Mutating a nanobody against a KH domain-containing protein

Our target is a KH domain-containing protein from unclassified Verrucomicrobiota, or possibly one domain of it: MDTPTPTPVDPREVLQKMLDTLGIQTKVEPYTMDGAPLLHIATADPGRLIGRGGQTLNSLQFLLNRIVQRHNPDAPRIIVDCERYRERQRDDLIKEALQAAEKVRRWGEPVEIGPYSAFDRRTIHRHMERDPELEVVSEEGDEAGSKKMIVRLREKPPA

Our starting binder is a nanobody of 119 residues: QVQLVESGGGLVQAGGTLKLSCAASGSFFFVYEMAWYRQAPGKQRELVASIDYDGSTNYADSVKGRFTISKDNAENTLYLRMNSLKPEDTAVYYCKATQKSYSSPTNYWGQGTQVTVSS

This is the structural model for those sequences.
């Protein structure tokens, strides 16, 4: 099916319209996090937008990116955050990876961590990608699903 | 992680018009707060105009009604249209982009473009 490319859209405005439909008073502000674009939702009711285990926030992020990438096909993936939930989540993931890395450096044996979502695995990969001694690899499988990761000693230094 | 390149400066007679452009490299232009600054010889660099991510603008009193800041998110370009130019507008004009993060904001500057207004 060959359809014309839709007119480019402003991701901040798209997200604001989605939130207006939910009937929650919000302010959407752009930021970056680890080099990626981020839209932060300020609201008096953050728990509603985050949801259990971040499920609602993840759904908002998925829908936003679907809409934006349809209109802006080369757009980077945009992070949607509320109450700095993504920062806390990232810090917890990095702490877990660093604890695994300490065990690998000390004992030499690979250490399993996770399972993690695709978003969380990308966070860990970026944090570890320039480590001269260690590497992290994801299990094979559906990239969209939760997968475990292995932290281990590098055989060769990174490029 | 943005490079800013100004253009459009030059020599113009008083009362004339110039349009400055600032081309930004990068994939996230929509996240930046953009501004024009200028610096005349012997003076400190001063804000001329700014435009926020939501399109809100702000102008120095000395240029209100004469200058217009605008941007094109599709072309990653910031503009400054300068009308009714005066000799006191002579300066090097700089483009500035501000990137917010959860930590400290990061400022990026262009190299500047010279505007000279003759009497």
């Amino acid at each position: 099916m060959d359809t014309p490319t839709p007119t480019p859209v402003d991701p901040r405005e798209v997200l604001q319209k989605m939130l207006d439909t939910l009937g929650i008073q919000t302010k959407v502000e752009p930021y970056t996090m680890d080099g990626a674009p981020l839209l932060h939702i300020a609201t008096a009711d953050p728990g509603r937008l985050i949801g259990r285990g971040g499920q609602t926030l993840n759904s908002l992020q998925f829908l936003l990116n679907r809409i934006v990438q349809r209109h802006n096909p080369d757009a980077p993936r945009i992070i949607v955050d509320c109450e700095r939930y993504r920062e806390r989540q990232r810090d917890d993931l990095i702490k877990e990876a660093l604890q695994a890395a300490e065990k690998v450096r000390r004992w030499g044996e690979p250490v399993e961590i996770g399972p993690y979502s695709a978003f969380d695995r990308r966070t860990i990969h970026r944090h570890m990608e320039r480590d001269p001694e260690l590497e992290v690899v994801s299990e094979e499988g559906d990239e969209a699903g939760s997968k475990k990761m292995i932290v281990r000693l590098r055989e060769k230094p990174p490029a | 992680q943005v490079q800013l390149v100004e253009s459009g400066g030059g020599l113009v007679q008083a009362g004339g018009t110039l349009k400055l452009s600032c081309a930004a490299s990068g994939s996230f232009f929509f996240v930046y707060e953009m501004a024009w600054y200028r610096q005349a010889p012997g003076k400190q660099r001063e804000l001329v105009a700014s435009i926020d991510y939501d399109g809100s603008t702000n102008y120095a009193d000395s240029v209100k009604g004469r200058f217009t800041i605008s941007k094109d998110n599709a072309e990653n370009t910031l503009y400054l249209r300068m009308n009714s130019l005066k000799p006191e507008d002579t300066a090097v004009y700089y483009c500035k982009a501000t990137q917010k993060s959860y930590s400290s904001p990061t400022n990026y500057w262009g190299q500047g473009t010279q505007v000279t207004v003759s009497s």

The site centres on target strands carrying E29 through M33, P37 through H40, and D81, bordered by helix residues such as P11, R12 and E87 and loop residues such as P76 and R84. Numbering runs sequentially along each chain, with no antibody scheme. All structures and binding changes here come from computer prediction, and none from laboratory measurement. We compare each nanobody mutant with the parent sequence, meaning the best design so far.

1. We begin with Y to P at position 102, in CDR3. This tyrosine rests against target Y31, L38, R84 and E87, hydrogen bonds to D81 and makes a backbone hydrogen bond with R84. Predicted affinity decreases sharply. The mutant has no reliable placement on the target, but proline removes the aromatic ring and hydroxyl and constrains the backbone, any of which could matter.

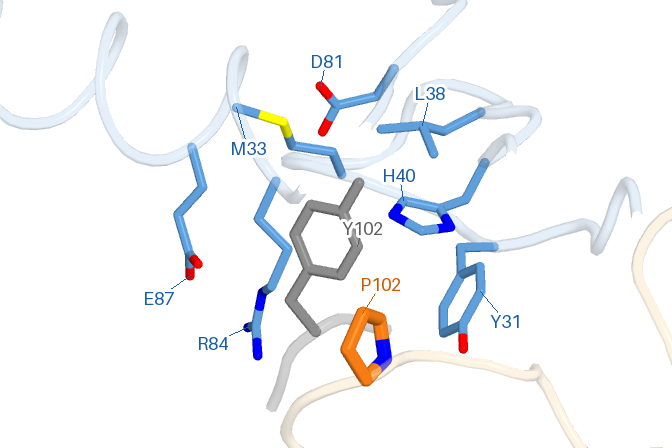
Y to P at position 102, overlaid on the parent's pose, with the old side chain gray, the new one orange, and target residues including Y31, D81 and R84 blue. Here and below, any dashes link polar atoms that lie close in one sampled model; the text follows the consensus of the predictions, so the two can differ.

2. Next we combine F to M at position 28, F to L at position 30 and Y to F at position 102. In CDR1, F28 touches target A36, P37 and P76, while F30 touches target P11, P37 and I78. The modelled interaction gets much weaker, leaving no trustworthy pose. Phenylalanine lacks the hydroxyl to bond with target D81, though the CDR1 mutations may share the blame.

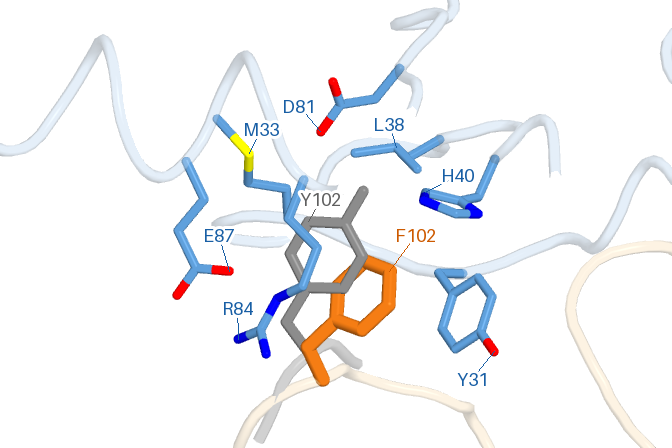
Y to F at position 102, with target Y31, D81 and R84.

3. Now take F to Y at position 28 alone, where the old ring meets target A36, P37 and P76. This mutant is predicted to bind more tightly and becomes the parent sequence. Tyrosine keeps target P37 and P76, loses A36 and shows no new hydrogen bond, so the contacts leave the gain unexplained.

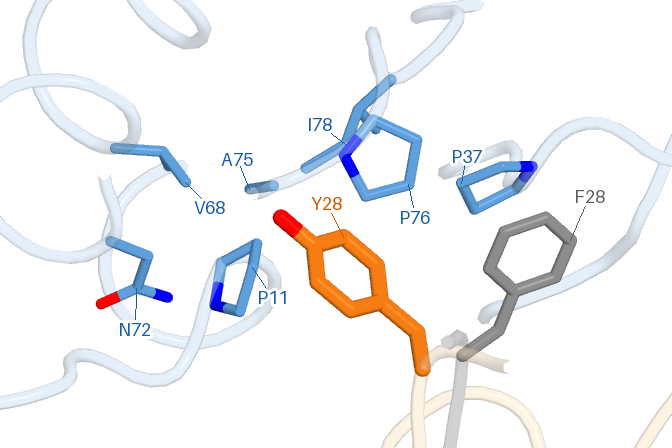
F to Y at position 28, with target P37 and P76.

4. Here we pair Y to T at position 28 with Y to T at position 102. The first ring lies against target P37 and P76; the second keeps its earlier partners and also reaches target H40. Predicted affinity decreases steeply. No dependable pose emerges, and threonine is plausibly too short to replace one or both rings.

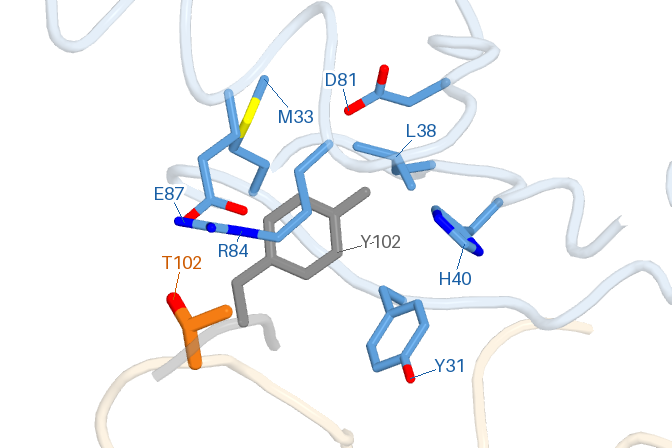
Y to T at position 102, with target Y31, H40 and D81.

5. This mutant carries Y to L at position 53, K to R at position 100 and Y to E at position 102. Y53, in CDR2, covers target R12, E29 and P30, while the nanobody's K100 touches target Y31 and pairs backbone to backbone with T32. The modelled interaction gets weaker. The pose is uncertain, but losing the rings, or bringing an acid near target D81 and E87, could be responsible.

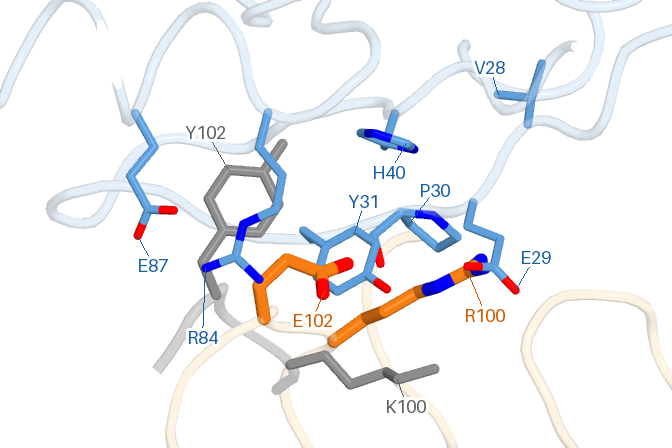
Y to E at position 102 and K to R at position 100, overlaid on the parent's pose, with target E29, Y31, R84 and E87.

6. Consider Y to F at position 53 with Y to G at position 102, replacing the tyrosines beside target P30 and Y31, respectively. The mutant is predicted to bind worse. F53 retains only target P30, and G102 makes no lasting contact. Elsewhere, the nanobody's K100 loses its backbone pairing with target T32, its V31 shifts from target P30 to T32, and its Y28 and F30 pick up target P11 and I78, respectively. Removing the side chain at 102 may let the whole interface slip.

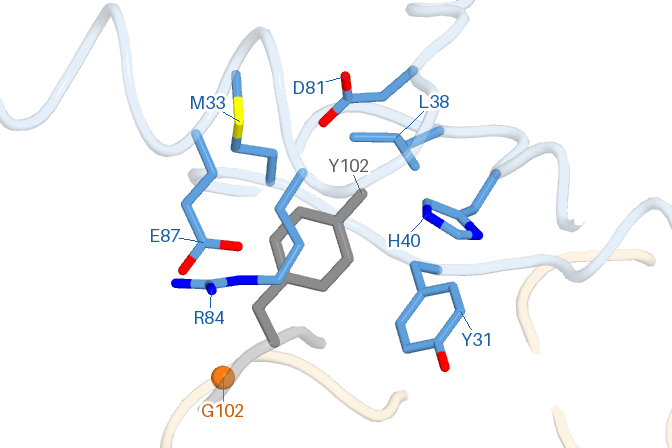
Y to G at position 102, with target Y31, L38 and R84.

7. We turn to V to I at position 31, Y to F at position 53 and K to H at position 100. The valine and tyrosine share target P30, and the lysine lies along target Y31 and T32. Predicted affinity decreases. Yet all three positions keep their partners, and F53 adds a backbone hydrogen bond with target R12, so the contacts offer no explanation.

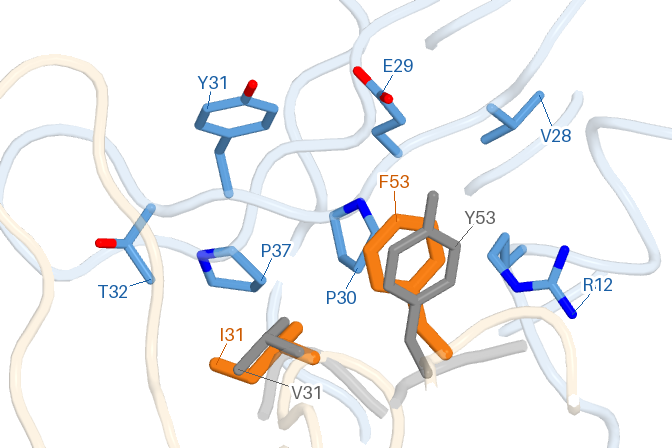
Y to F at position 53 and V to I at position 31, with target R12, E29 and P30.

8. With Y to M at position 102, we exchange the side chain bonded to target D81 for a flexible, nonpolar one. The nanobody is predicted to bind far more weakly and cannot be placed with confidence. Hydrophobic character alone seems insufficient among these partly charged neighbours.

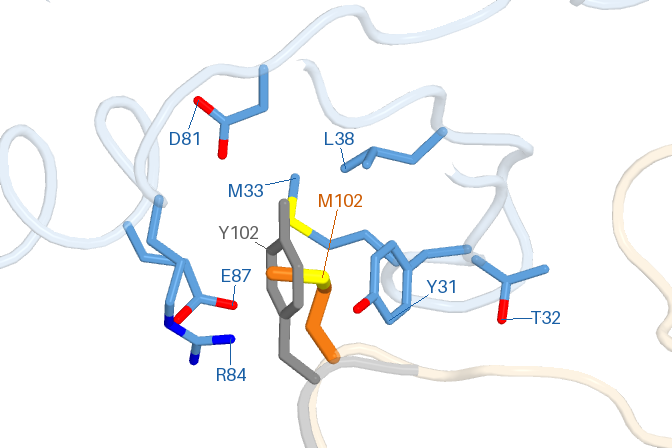
Y to M at position 102, with target Y31, L38 and D81.

9. Another single mutation, Y to T at position 53, replaces the ring lying over target R12, E29 and P30. The modelled interaction gets weaker, with no settled pose. A small, branched side chain probably cannot span the same surface.

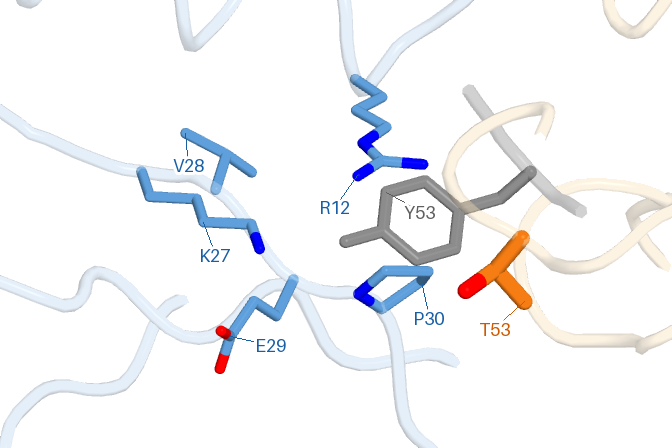
Y to T at position 53, with target R12, E29 and P30.

10. Now come D to S at position 54 and S to T at position 101. The aspartate has no consistent target contact, and the serine only grazes target Y31 and T32. Predicted affinity increases, and both mutations enter the parent sequence. Neither position gains contacts, but the nanobody's V31 now reaches target T32. The benefit may be indirect, through loop shape or removal of a negative charge.

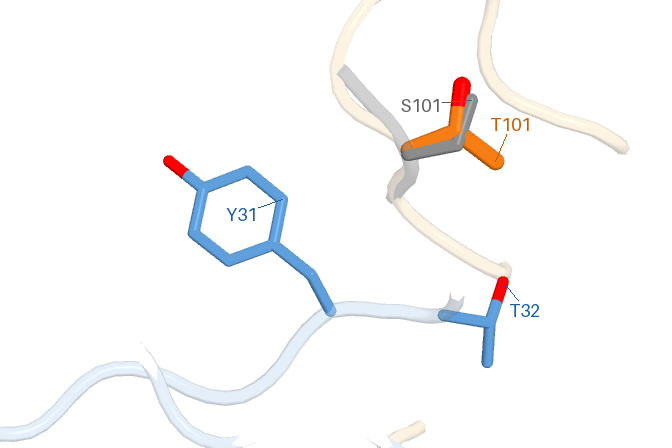
S to T at position 101, with target Y31 and T32.

11. We try Y to H at position 102, where tyrosine touches target Y31, L38, H40, R84 and E87 and bonds to D81. This mutant is predicted to bind much worse. Histidine holds only target Y31 and R84, suggesting that a smaller ring can neither fill the space nor reach the aspartate.

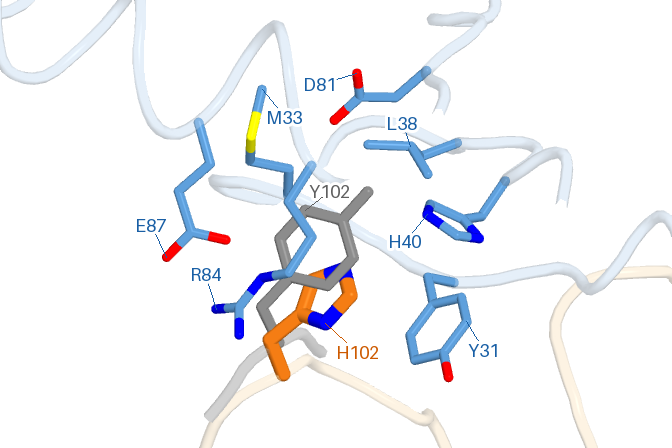
Y to H at position 102, with target Y31, D81 and R84.

12. The next pair is Y to F at position 53, beside target R12, E29 and P30, and Y to E at position 102, beside target D81 and E87. We see a large decrease in predicted affinity and no credible pose. Lost packing and repulsion between acids are plausible causes, although we cannot separate the two mutations.

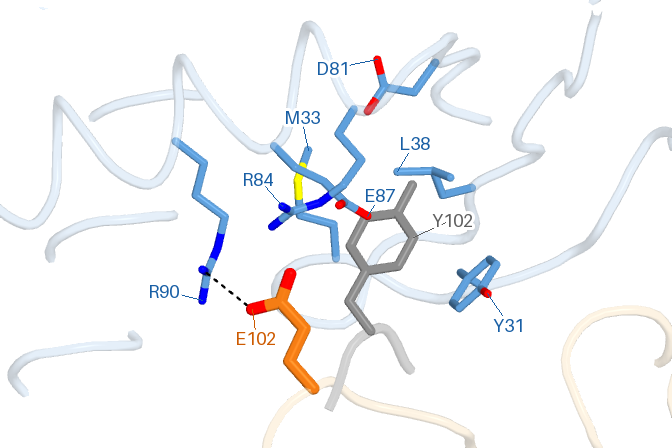
Y to E at position 102, with target D81, R84 and E87.

13. Here we make Y to F at position 28, V to I at position 31 and T to S at position 101. The tyrosine meets target P37 and P76, the valine meets target P30, T32 and P37, and the threonine brushes target Y31 and T32. The mutant is predicted to bind more weakly. I31 keeps only target P30, while the other two positions keep their partners. Isoleucine may fit poorly, though it is not tested alone.

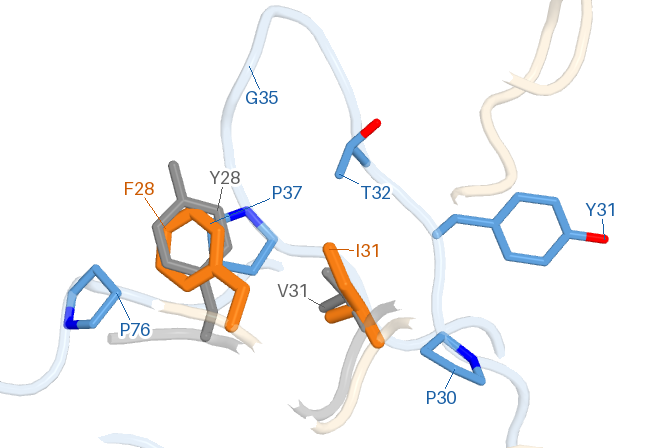
Y to F at position 28 and V to I at position 31, with target P30, T32, P37 and P76.

14. This mutant combines Y to L at position 28, D to N at position 52 and P to R at position 105. Only the tyrosine has steady target contacts, with P37 and P76. The modelled interaction gets stronger, giving us a new parent sequence. L28 keeps target P37, the nanobody's V31 trades target T32 for Y31, and framework N73 hydrogen bonds to target D10. The nanobody's E33 also comes near target E29, a potentially repulsive pairing. A small resettling of the interface may explain the gain, but no single mutation can take the credit.

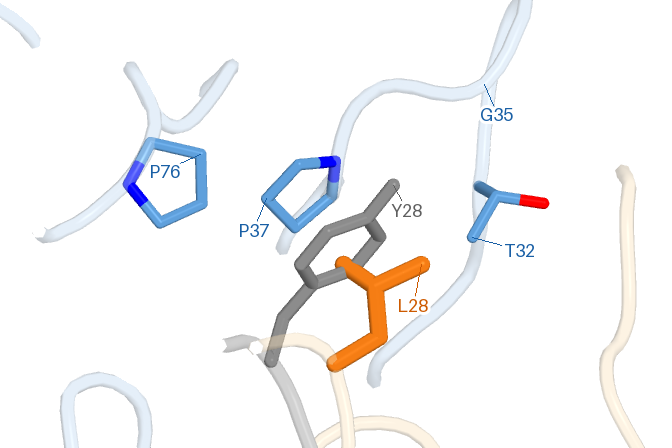
Y to L at position 28, with target P37 and P76.

15. We follow with L to S at position 28, where leucine leans on target P37. Predicted affinity is essentially unchanged, and the parent sequence keeps leucine. Serine still touches target P37, while the nanobody's F30 gains target P30 and its V31 loses target Y31. In this background, position 28 apparently needs little bulk.

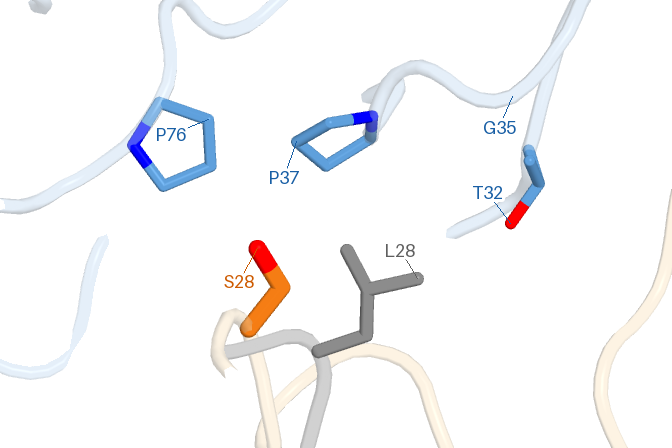
L to S at position 28, with target P37 and P76.

16. Take S to Y at position 27, S to F at position 54 and Y to I at position 102. S27 touches target P76, S54 skims target R12, and Y102 now counts target M33 among its partners. The modelled interaction gets far weaker, with no reliable pose to inspect. Losing Y102 is a likely cause, though the two new rings could also crowd the interface.

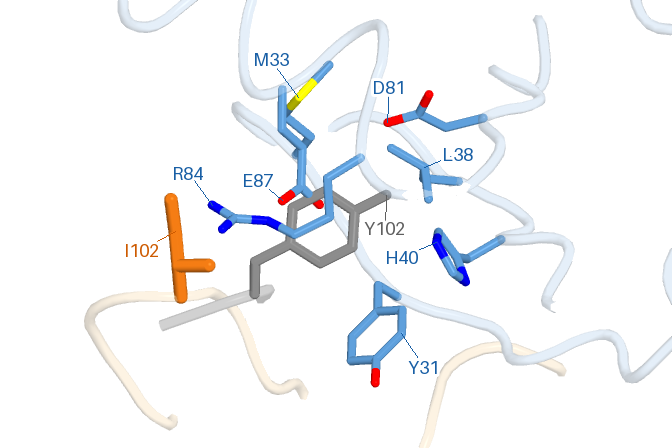
Y to I at position 102, with target Y31, M33 and D81.

The best design overall is mutant 14: QVQLVESGGGLVQAGGTLKLSCAASGSLFFVYEMAWYRQAPGKQRELVASINYSGSTNYADSVKGRFTISKDNAENTLYLRMNSLKPEDTAVYYCKATQKTYSSRTNYWGQGTQVTVSS

It carries F to L at position 28, D to N at position 52, D to S at position 54, S to T at position 101 and P to R at position 105. It is predicted to bind far more tightly than the starting nanobody, through a confidently modelled interface.

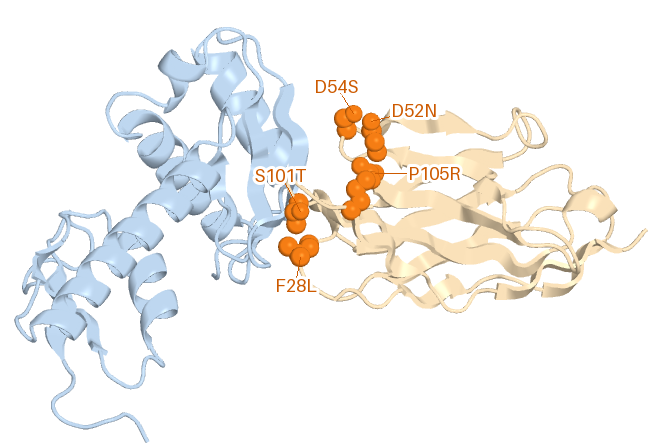
The final complex, with the target pale blue, the nanobody pale orange and side chains that differ from the start as orange spheres.

So what does this target want? Above all, the predictions favor tyrosine at nanobody position 102, with its ring among target Y31, M33, L38, H40, R84 and E87 and a hydrogen bond to D81. Every mutant lacking it is predicted to bind worse, and proline, methionine and histidine each cause a large loss alone. The predictions also favor tyrosine at 53, over target R12, E29 and P30.

Around these, the best model keeps phenylalanine at 30 against target P11, P37, L39 and I78, and a compact valine at 31. The nanobody's Q99 and the backbone of its K100 hydrogen bond to target T32, and that lysine forms a salt bridge with target E29, though none of these four positions is tested alone. Position 28 is more forgiving, and the predicted gains come from mutants altered there or at positions with little direct contact. The predictions therefore favor varying the edges, while avoiding any replacement of Y102, a small side chain at 53 and, more tentatively, extra bulk at 31.